# A nanobody against Pcc1, substitution by substitution

Our target is Pcc1 from Halobacteriales, a small subunit of the tRNA-modifying KEOPS complex. The site we will look at combines a beta strand and the loop after it with the neighbouring helical surface and the end of the chain.

Here is the target sequence: MSRPHAATLVFDYADSTAARLVAASVEQELDDIEGDRTHATLTRSEASIEVRVTADDLTALRAGMNTWFSLVEVAESVAEV

And here is the starting binder, a nanobody: QVQLVETGGGLVQTGGSLRLSCKASGRSSSNYNMGWFRQAPGKERDFVAKIDSFGGSTTYADSVKGRFTISRDNASNMVYLLMNNLKPEDTAVYYCAATRGRLIEDVDEGIGYYWGQGTQVTVSS

Backbone model:
Amino acid sequence: MSRPHAATLVFDYADSTAARLVAASVEQELDDIEGDRTHATLTRSEASIEVRVTADDLTALRAGMNTWFSLVEVAESVAEV
Amino acid sequence: QVQLVETGGGLVQTGGSLRLSCKASGRSSSNYNMGWFRQAPGKERDFVAKIDSFGGSTTYADSVKGRFTISRDNASNMVYLLMNNLKPEDTAVYYCAATRGRLIEDVDEGIGYYWGQGTQVTVSS
Repeated sequence: MSRPHAATLVFDYADSTAARLVAASVEQELDDIEGDRTHATLTRSEASIEVRVTADDLTALRAGMNTWFSLVEVAESVAEV
Repeated sequence: QVQLVETGGGLVQTGGSLRLSCKASGRSSSNYNMGWFRQAPGKERDFVAKIDSFGGSTTYADSVKGRFTISRDNASNMVYLLMNNLKPEDTAVYYCAATRGRLIEDVDEGIGYYWGQGTQVTVSS
């Protein structure tokens, strides 16, 4: 990773089942939303999911973070969590 | 999307009390971490208090510890800020804020937060 800007987004849930459902929904979109200026990884730990976004500049980082917040909100809505 | 509406602001004398309320509406709004920020004229928006969605953990700015209490009622999707022993320096527009995730490395103010319209609190001498 040669990108100097990073943020880690952590989303907590009531239990591991909720986290798993959201993670599964988000994982299907992971590669589709990455561009040349951003990269993201998703990990899940017990009742949380973690998205680490890296980017070439702050503008790209902000855009990536907004996209991930939106995707996670949609996934949570579909999973009703 | 979550919508936030603040109420309870007003004019109060030094040493007085107010309770601010914030109604959160939208899908899964009870899962949001909630907080209060304030902005005095000509100053940056400052953190006041927050309460987590799970566990109800609370955090306060040093300037309000012991005087302000944040609480929430998930059944009604309400968040409250009880402000006691108010001082003129507490005068500001108070904003309710909500976020679904936690940012570990803050890189830009406002990302991932939803904000209410604000309610004015004025503390007179």

Every structure and binding effect we discuss is computed, not measured. Residues are numbered sequentially along each chain, rather than by an antibody scheme. Substitutions are always in the binder, within its variable loops CDR1, CDR2 and CDR3. We compare each mutant with the parent, meaning the best design so far.

## N31M + R100L

We begin by replacing Asn31 in CDR1 with methionine and Arg100 in CDR3 with leucine. The starting design has no reliable placement on Pcc1, so neither has contacts we can assign.

The mutant is predicted to bind worse. Its placement is also uncertain, so contacts cannot tell us why trading polar side chains for greasy ones hurts. We keep the starting design.

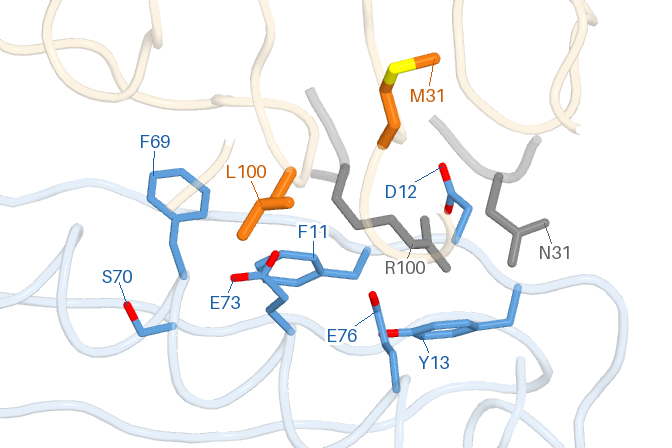
R100L and N31M, with old side chains in gray, new ones in orange, and target residues including Phe11, Asp12 and Glu76 in blue. The close-ups each come from a single predicted structure, whose polar contacts are dashed; the text goes by what most predictions agree on, which may be fewer bonds.

## D108G

Next, Asp108 in CDR3, with no known partner, becomes glycine. Predicted affinity is about the same. Removing a negative charge and loosening the backbone still yields no convincing complex, and the parent stays.

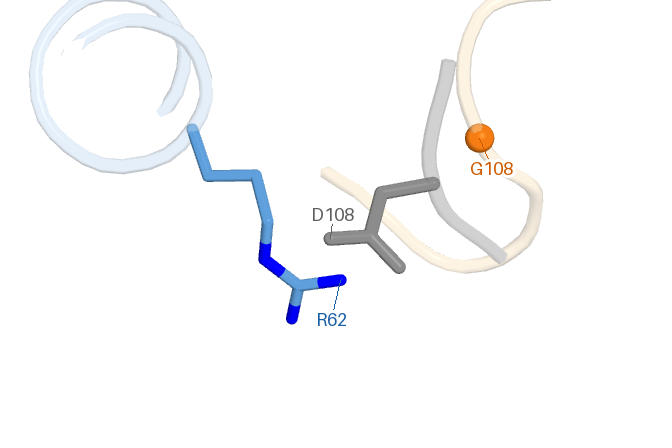
D108G, shown with target Arg62.

## I111V

Ile111, another CDR3 residue we cannot yet place, is shortened to valine. No real change in affinity is expected. With the binding geometry unresolved, this says little about what the position needs, and we retain isoleucine.

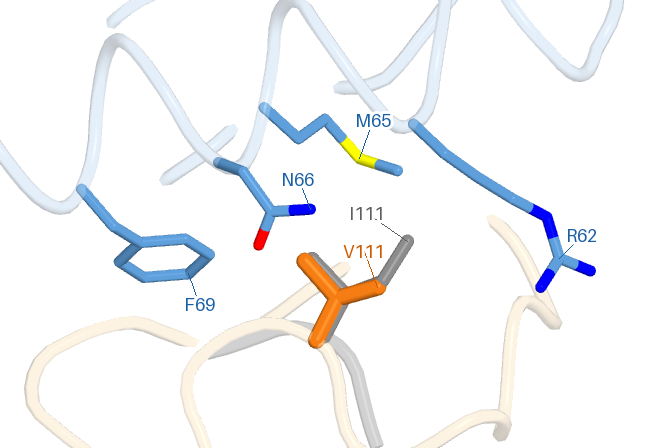
I111V beside target Arg62, Met65, Asn66 and Phe69.

## L103F + Y114D

Now Leu103 becomes phenylalanine and Tyr114 becomes aspartate, both in CDR3 and both without assignable contacts. The pair is predicted to bind about as well as the parent. The nanobody still has no definite position, and neither substitution is kept.

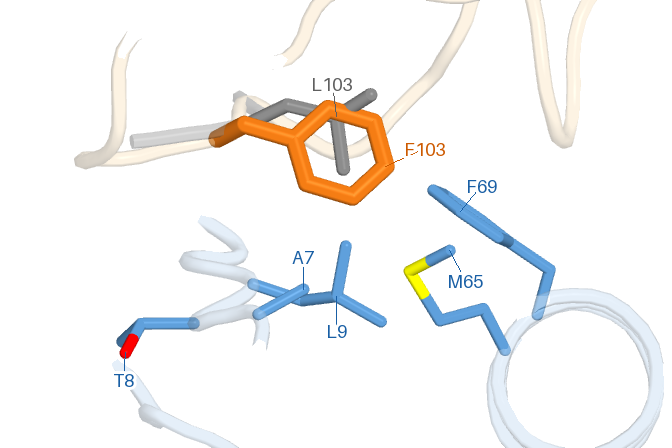
L103F with target residues including Leu9, Met65 and Phe69.

## G101F

Gly101 in CDR3, likewise without an established partner, becomes phenylalanine. This substitution is expected to enhance affinity, and the mutant becomes our parent.

For the first time we have a credible complex. Phe101 rests against target Leu9 and Phe11 on the strand and Phe69 on the helix. Glycine offers this hydrophobic patch no side chain, whereas an aromatic ring can shield it from water, probably anchoring the whole loop.

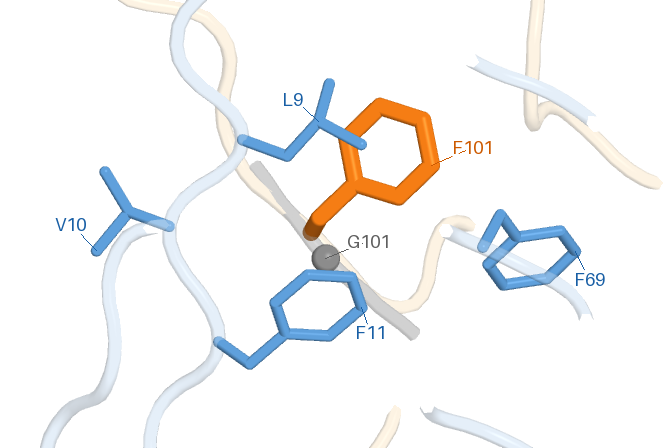
G101F with target Leu9, Val10, Phe11 and Phe69.

## S53A + I104L

Ser53 in CDR2, which has no consistent target contact, becomes alanine, and Ile104 in CDR3 becomes leucine. Ile104 lies against target Thr8 and Val10, and its backbone hydrogen-bonds to that of Thr8.

Predicted affinity is higher, so we carry both forward. Leu104 makes the same contacts, and Ala53 still has no partner. Leucine, branching farther from the backbone, may fit the strand more comfortably, but the contacts do not explain the gain, and we cannot credit either substitution alone.

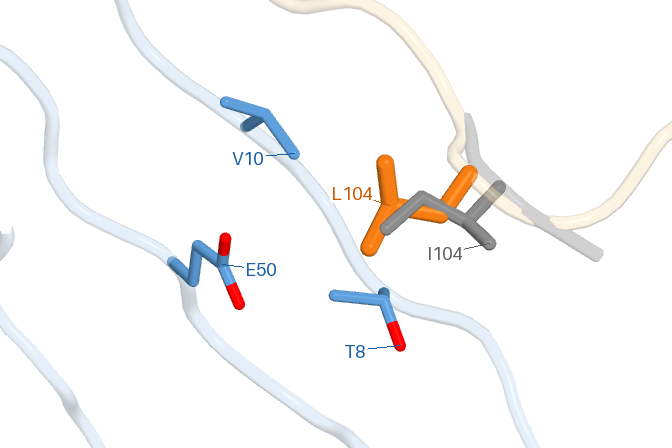
I104L alongside target Thr8, Val10 and Glu50.

## L103V + L104A

Here Leu103 becomes valine and Leu104 becomes alanine. In the parent, the first sits against target Leu9 and Met65, and the second against Thr8 and Val10.

The pair is expected to reduce affinity, and both leucines stay. Val103 only grazes the target, while Ala104 keeps its backbone hydrogen bond and packing with Thr8 but loses Val10. Backbone pairing seems to need support from side chains long enough to cover the surrounding nonpolar surface.

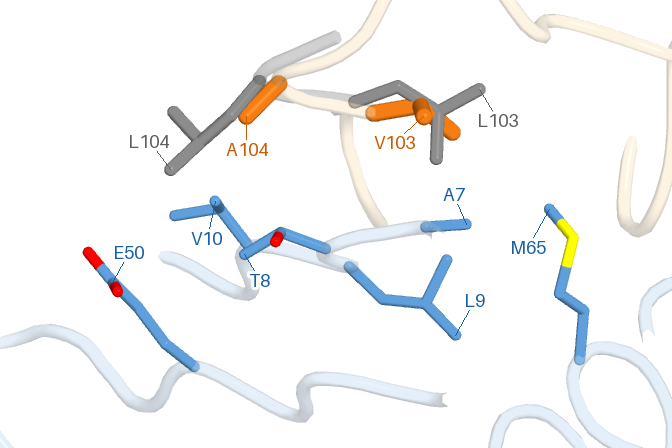
L103V and L104A with target residues including Thr8, Leu9, Val10 and Met65.

## R102E + G112T

Still in CDR3, Arg102 becomes glutamate and Gly112 becomes threonine. Arg102 pairs backbone to backbone with target Val10, leans on that residue, and forms a salt bridge with Asp12. Gly112 just brushes target Asn66 and Phe69.

This mutant is predicted to bind far worse, and we discard it. The nanobody can no longer be placed reliably. Glutamate would plausibly repel target Asp12, and threonine may crowd the helix, though we cannot separate the effects.

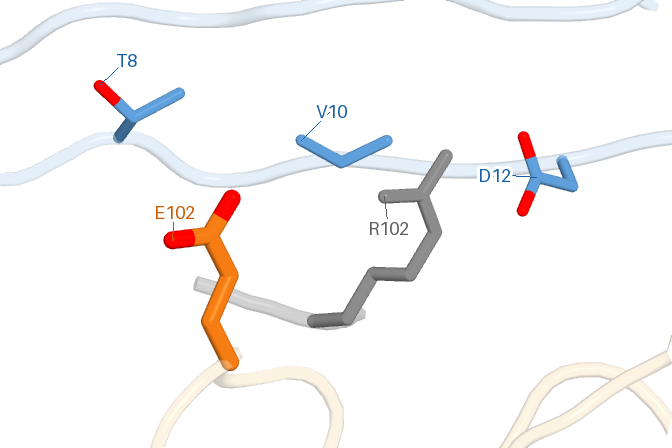
R102E with target Thr8, Val10 and Asp12.

## L104H + E109W

Leu104, on target Thr8 and Val10, now becomes histidine. Glu109 in CDR3, which forms a salt bridge with target Arg62, becomes tryptophan.

Predicted affinity is lower, so the parent stands. His104 retains only a faint contact with Thr8, without the backbone hydrogen bond, and Trp109 hardly meets Arg62. Either the disrupted strand pairing or the missing charge pair could account for the loss.

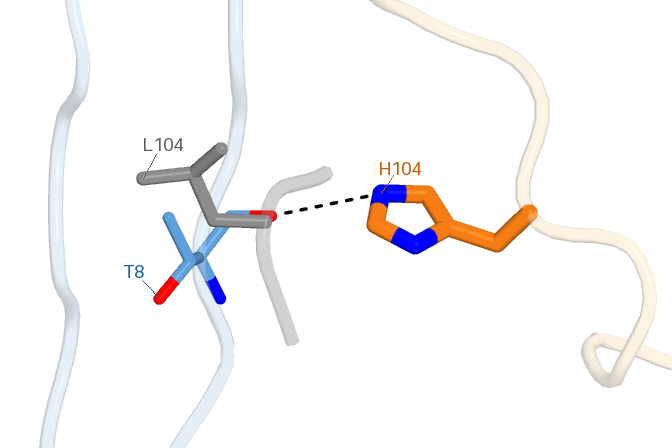
L104H near target Thr8, with the old binder overlaid on the new pose.

## N31R

Back in CDR1, Asn31, which lightly touches the target's terminal Val81, becomes arginine. The mutant is predicted to bind worse and is dropped.

Arg31 actually packs against Val81 and hydrogen-bonds to its backbone. But look elsewhere: binder Leu103 loses target Met65, and binder Tyr114 loses its hydrogen bond to target Glu73. A new hold at the rim may pull the nanobody away from more valuable contacts.

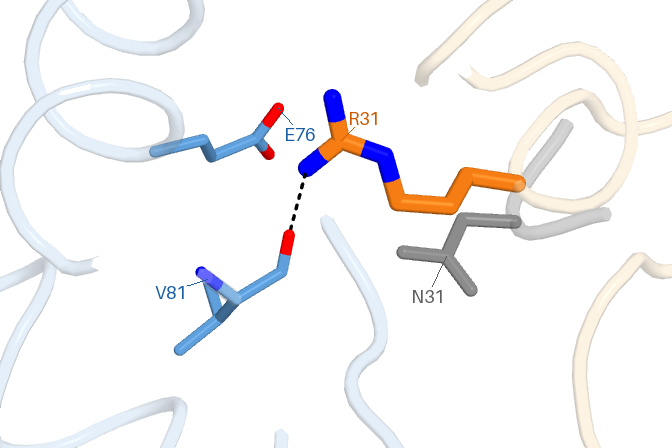
N31R with target Glu76 and Val81.

## D52R + T99V

Asp52 in CDR2 becomes arginine, and Thr99 in CDR3 becomes valine. Neither has a persistent contact with Pcc1.

Together they are expected to enhance affinity, and both join the parent. The new residues have no steady partners either, yet binder Arg27 gains a hydrogen bond to the backbone of target Glu76, and binder Arg100 packs against that glutamate. The loops may have shifted, or added positive charge may suit this acidic target; we cannot say which substitution matters.

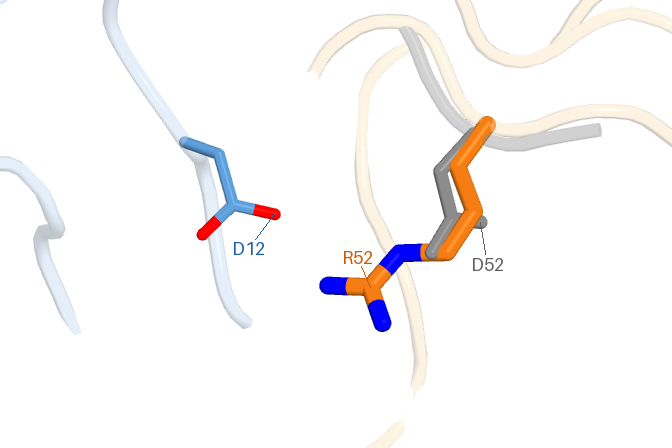
D52R, shown with target Asp12.

## N31R on the updated parent

Asn31 still skims target Val81 in this parent, and again it becomes arginine. Predicted affinity is lower, and asparagine stays.

Arg31 engages Val81 as before, while binder Arg27 and Arg100 lose their newly gained contacts with target Glu76. The hydrogen bond from binder Tyr114 to target Glu73 disappears in both backgrounds, strengthening the suspicion that arginine here unsettles contacts along the helix.

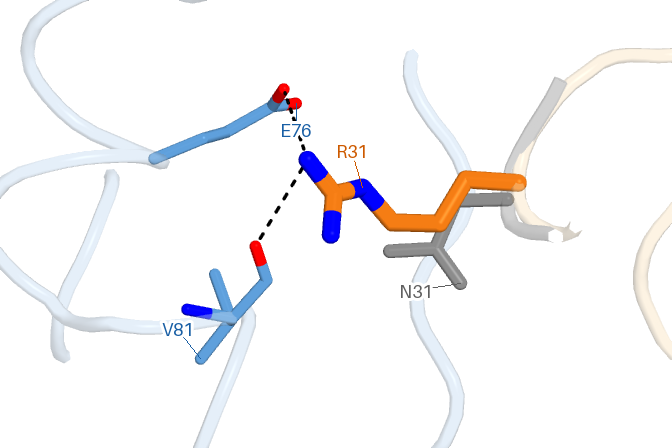
N31R beside target Glu76 and Val81.

## G110F

Gly110 in CDR3, which makes no lasting target contact, becomes phenylalanine. The mutant is predicted to bind better and takes over as parent.

Phe110 makes no lasting contact either, so the interface offers no direct explanation. Perhaps replacing a flexible glycine steadies its binder neighbours Glu109 and Ile111, which do meet the target helix.

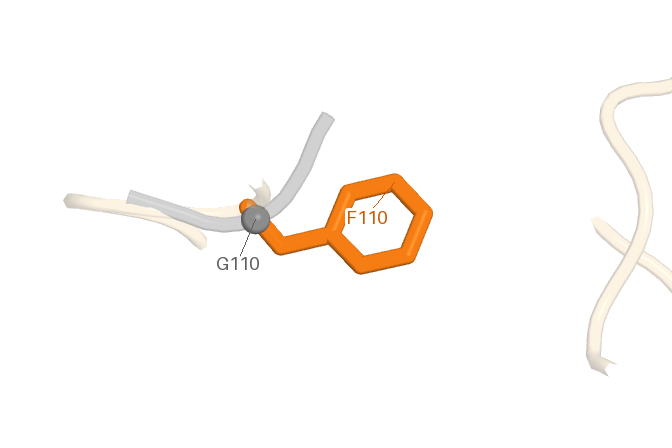
G110F, with no target residue close enough to draw.

## G55D

Gly55 in CDR2, also without a regular partner, becomes aspartate. Predicted affinity is essentially unchanged. Asp55 does not engage Pcc1, which probably explains why the charge is tolerated, and we continue with glycine.

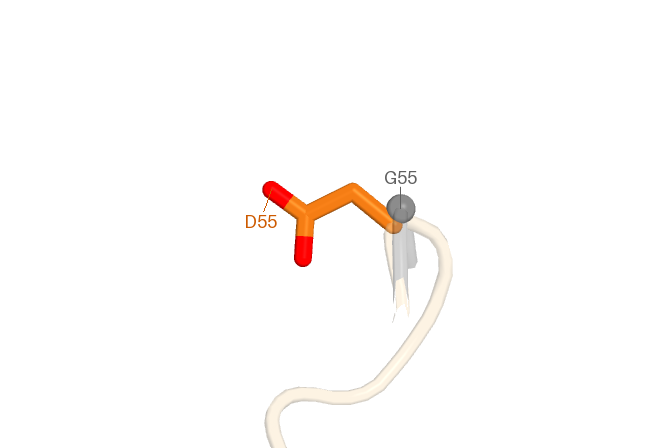
G55D, with no target residue within drawing range.

## E105D + I111G

In CDR3, Glu105 becomes aspartate and Ile111 becomes glycine. Glu105 lies against target Ala7 and Thr8, hydrogen-bonding to the latter's backbone and side chain. Ile111 rests on target Arg62, Met65 and Asn66.

These substitutions are expected to reduce affinity, and we keep neither. Both positions lose their hold. Binder Arg100 picks up target Phe69, but Leu103 loses target Met65 and Glu109 its salt bridge. Aspartate may be too short to reach the strand, while glycine probably leaves the helix uncovered.

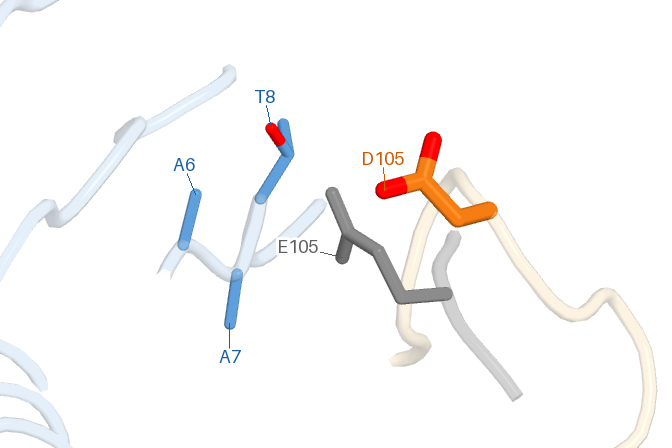
E105D with target Ala6, Ala7 and Thr8.

## S28R + F54W

Ser28 in CDR1, hydrogen-bonded to the backbone of target Val81, becomes arginine. Phe54 in CDR2, lying over target Asp12, Tyr13 and Ala14, becomes tryptophan.

The mutant is predicted to bind worse, leaving the parent in place. Trp54 covers the same residues, and Arg28 packs against target Glu80 and Val81 and bonds to their backbones. These contacts do not explain the loss, although immobilizing a long, well-hydrated arginine can be costly.

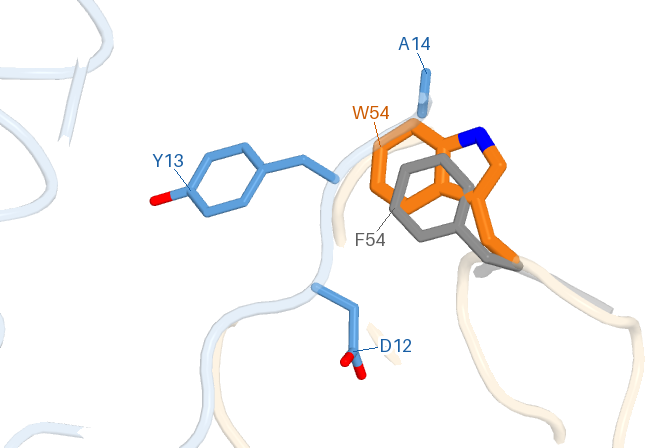
F54W with target Asp12, Tyr13 and Ala14.

## Y113G

Tyr113 in CDR3 has no sustained contact with the target, and here it becomes glycine. Predicted affinity is far lower, so tyrosine stays.

Gly113 has no partner either, but other positions change. Binder Ser28 loses its bond to target Val81, and binder Glu109 and Ile111 lose their salt bridge and packing with target Arg62, although Arg100 gains target Phe69. The tyrosine likely supports the shape of CDR3 from within the nanobody.

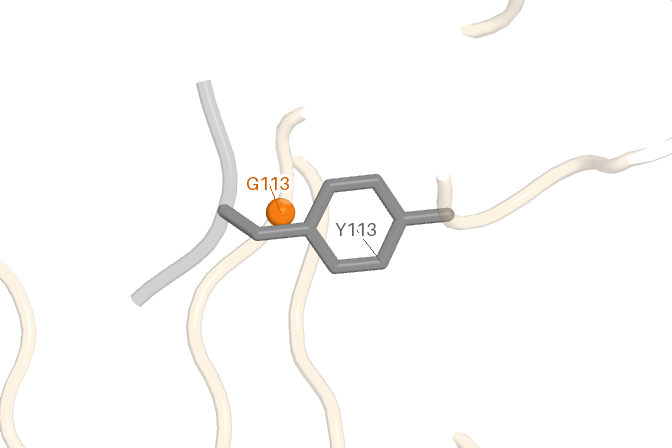
Y113G, with no target residue near enough to show.

## S29I

Ser29 in CDR1, another residue without a stable target contact, becomes isoleucine. This is expected to reduce affinity, and we retain serine. Ile29 finds no partner, and neighbouring Ser28 loses its hydrogen bond to target Val81, suggesting that the branched side chain distorts CDR1.

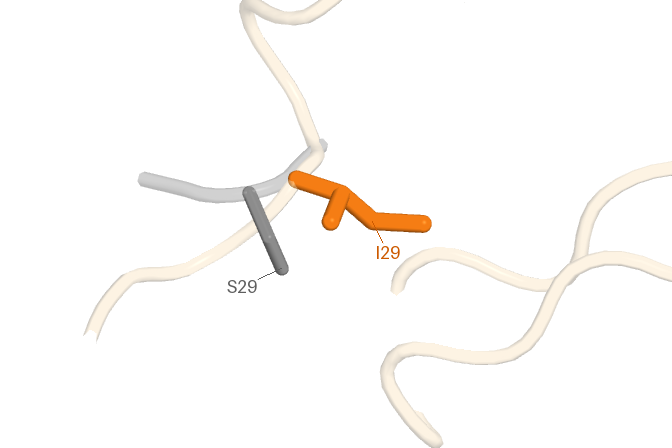
S29I, with no target residue close enough to appear.

## E109D + G112H

Glu109, salt-bridged to target Arg62, becomes aspartate, and Gly112, in glancing contact with target Phe69, becomes histidine.

The pair is predicted to bind worse and is set aside. Asp109 scarcely reaches Arg62, and His112 has no steady partner. Binder Ile111 loses target Arg62 and Met65, while Arg100 gains target Phe69. The shorter acid may lack the necessary reach, or histidine may displace the loop.

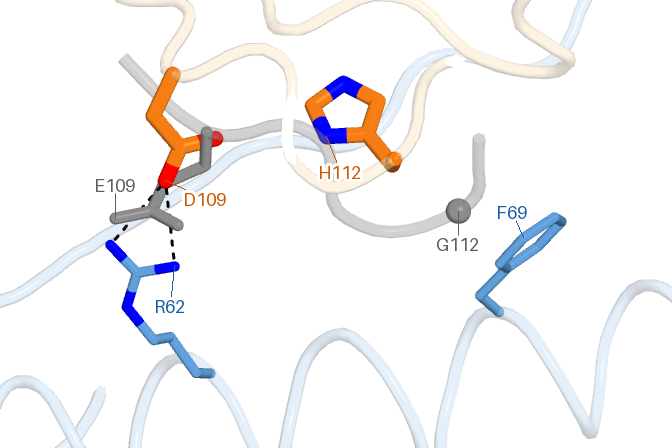
E109D and G112H with target Arg62 and Phe69.

## D52R + S53A + T99V + G101F + I104L + G110F

Our best design carries these six substitutions. It has a confidently modelled interface and is predicted to bind far better than the start.

Here is its sequence: QVQLVETGGGLVQTGGSLRLSCKASGRSSSNYNMGWFRQAPGKERDFVAKIRAFGGSTTYADSVKGRFTISRDNASNMVYLLMNNLKPEDTAVYYCAAVRFRLLEDVDEFIGYYWGQGTQVTVSS

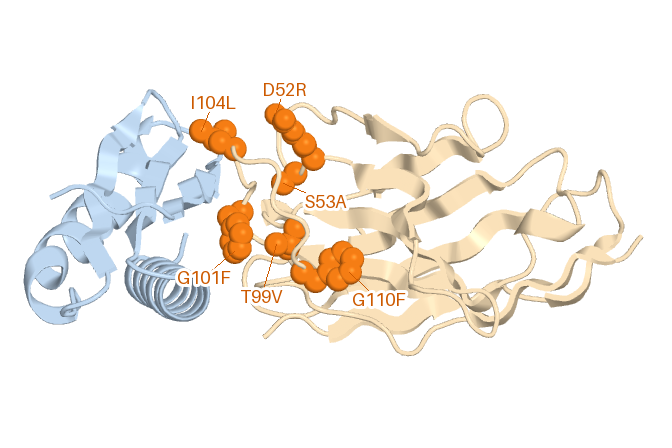
The whole final complex, with the target pale blue, the binder pale orange, and side chains that differ from the start as orange spheres.

So what does Pcc1 want from a binder? The predictions favor an aromatic anchor at binder position 101, over target Leu9, Phe11 and Phe69. Beside it, the backbones of binder residues 102 and 104 pair with the target strand. The favored side chains here are arginine at 102 for target Asp12, leucines at 103 and 104 for nonpolar cover, and glutamate at 105 to reach target Thr8.

Along the helix, the modelled interface matches binder Arg100 with target Glu76, Glu109 with target Arg62, and Tyr114 with target Glu73, while Ile111 supplies hydrophobic packing. At the edges, binder Phe54 covers the target loop, and Arg27 and Ser28 bond to target Val81. Many of these preferences rest on paired substitutions or on contacts alone, so hold them loosely.

The predictions also favor Tyr113, Phe110 and the combination of Arg52 with Val99, although none steadily touches the target. They argue against reversing the charge at 102, shortening the contacting leucines and glutamates, stripping the side chain from 111 or 113, and enlarging Gly112. They also discourage bulkier residues at 28, 29 and 31, where even a new contact at the rim can come with lower predicted affinity.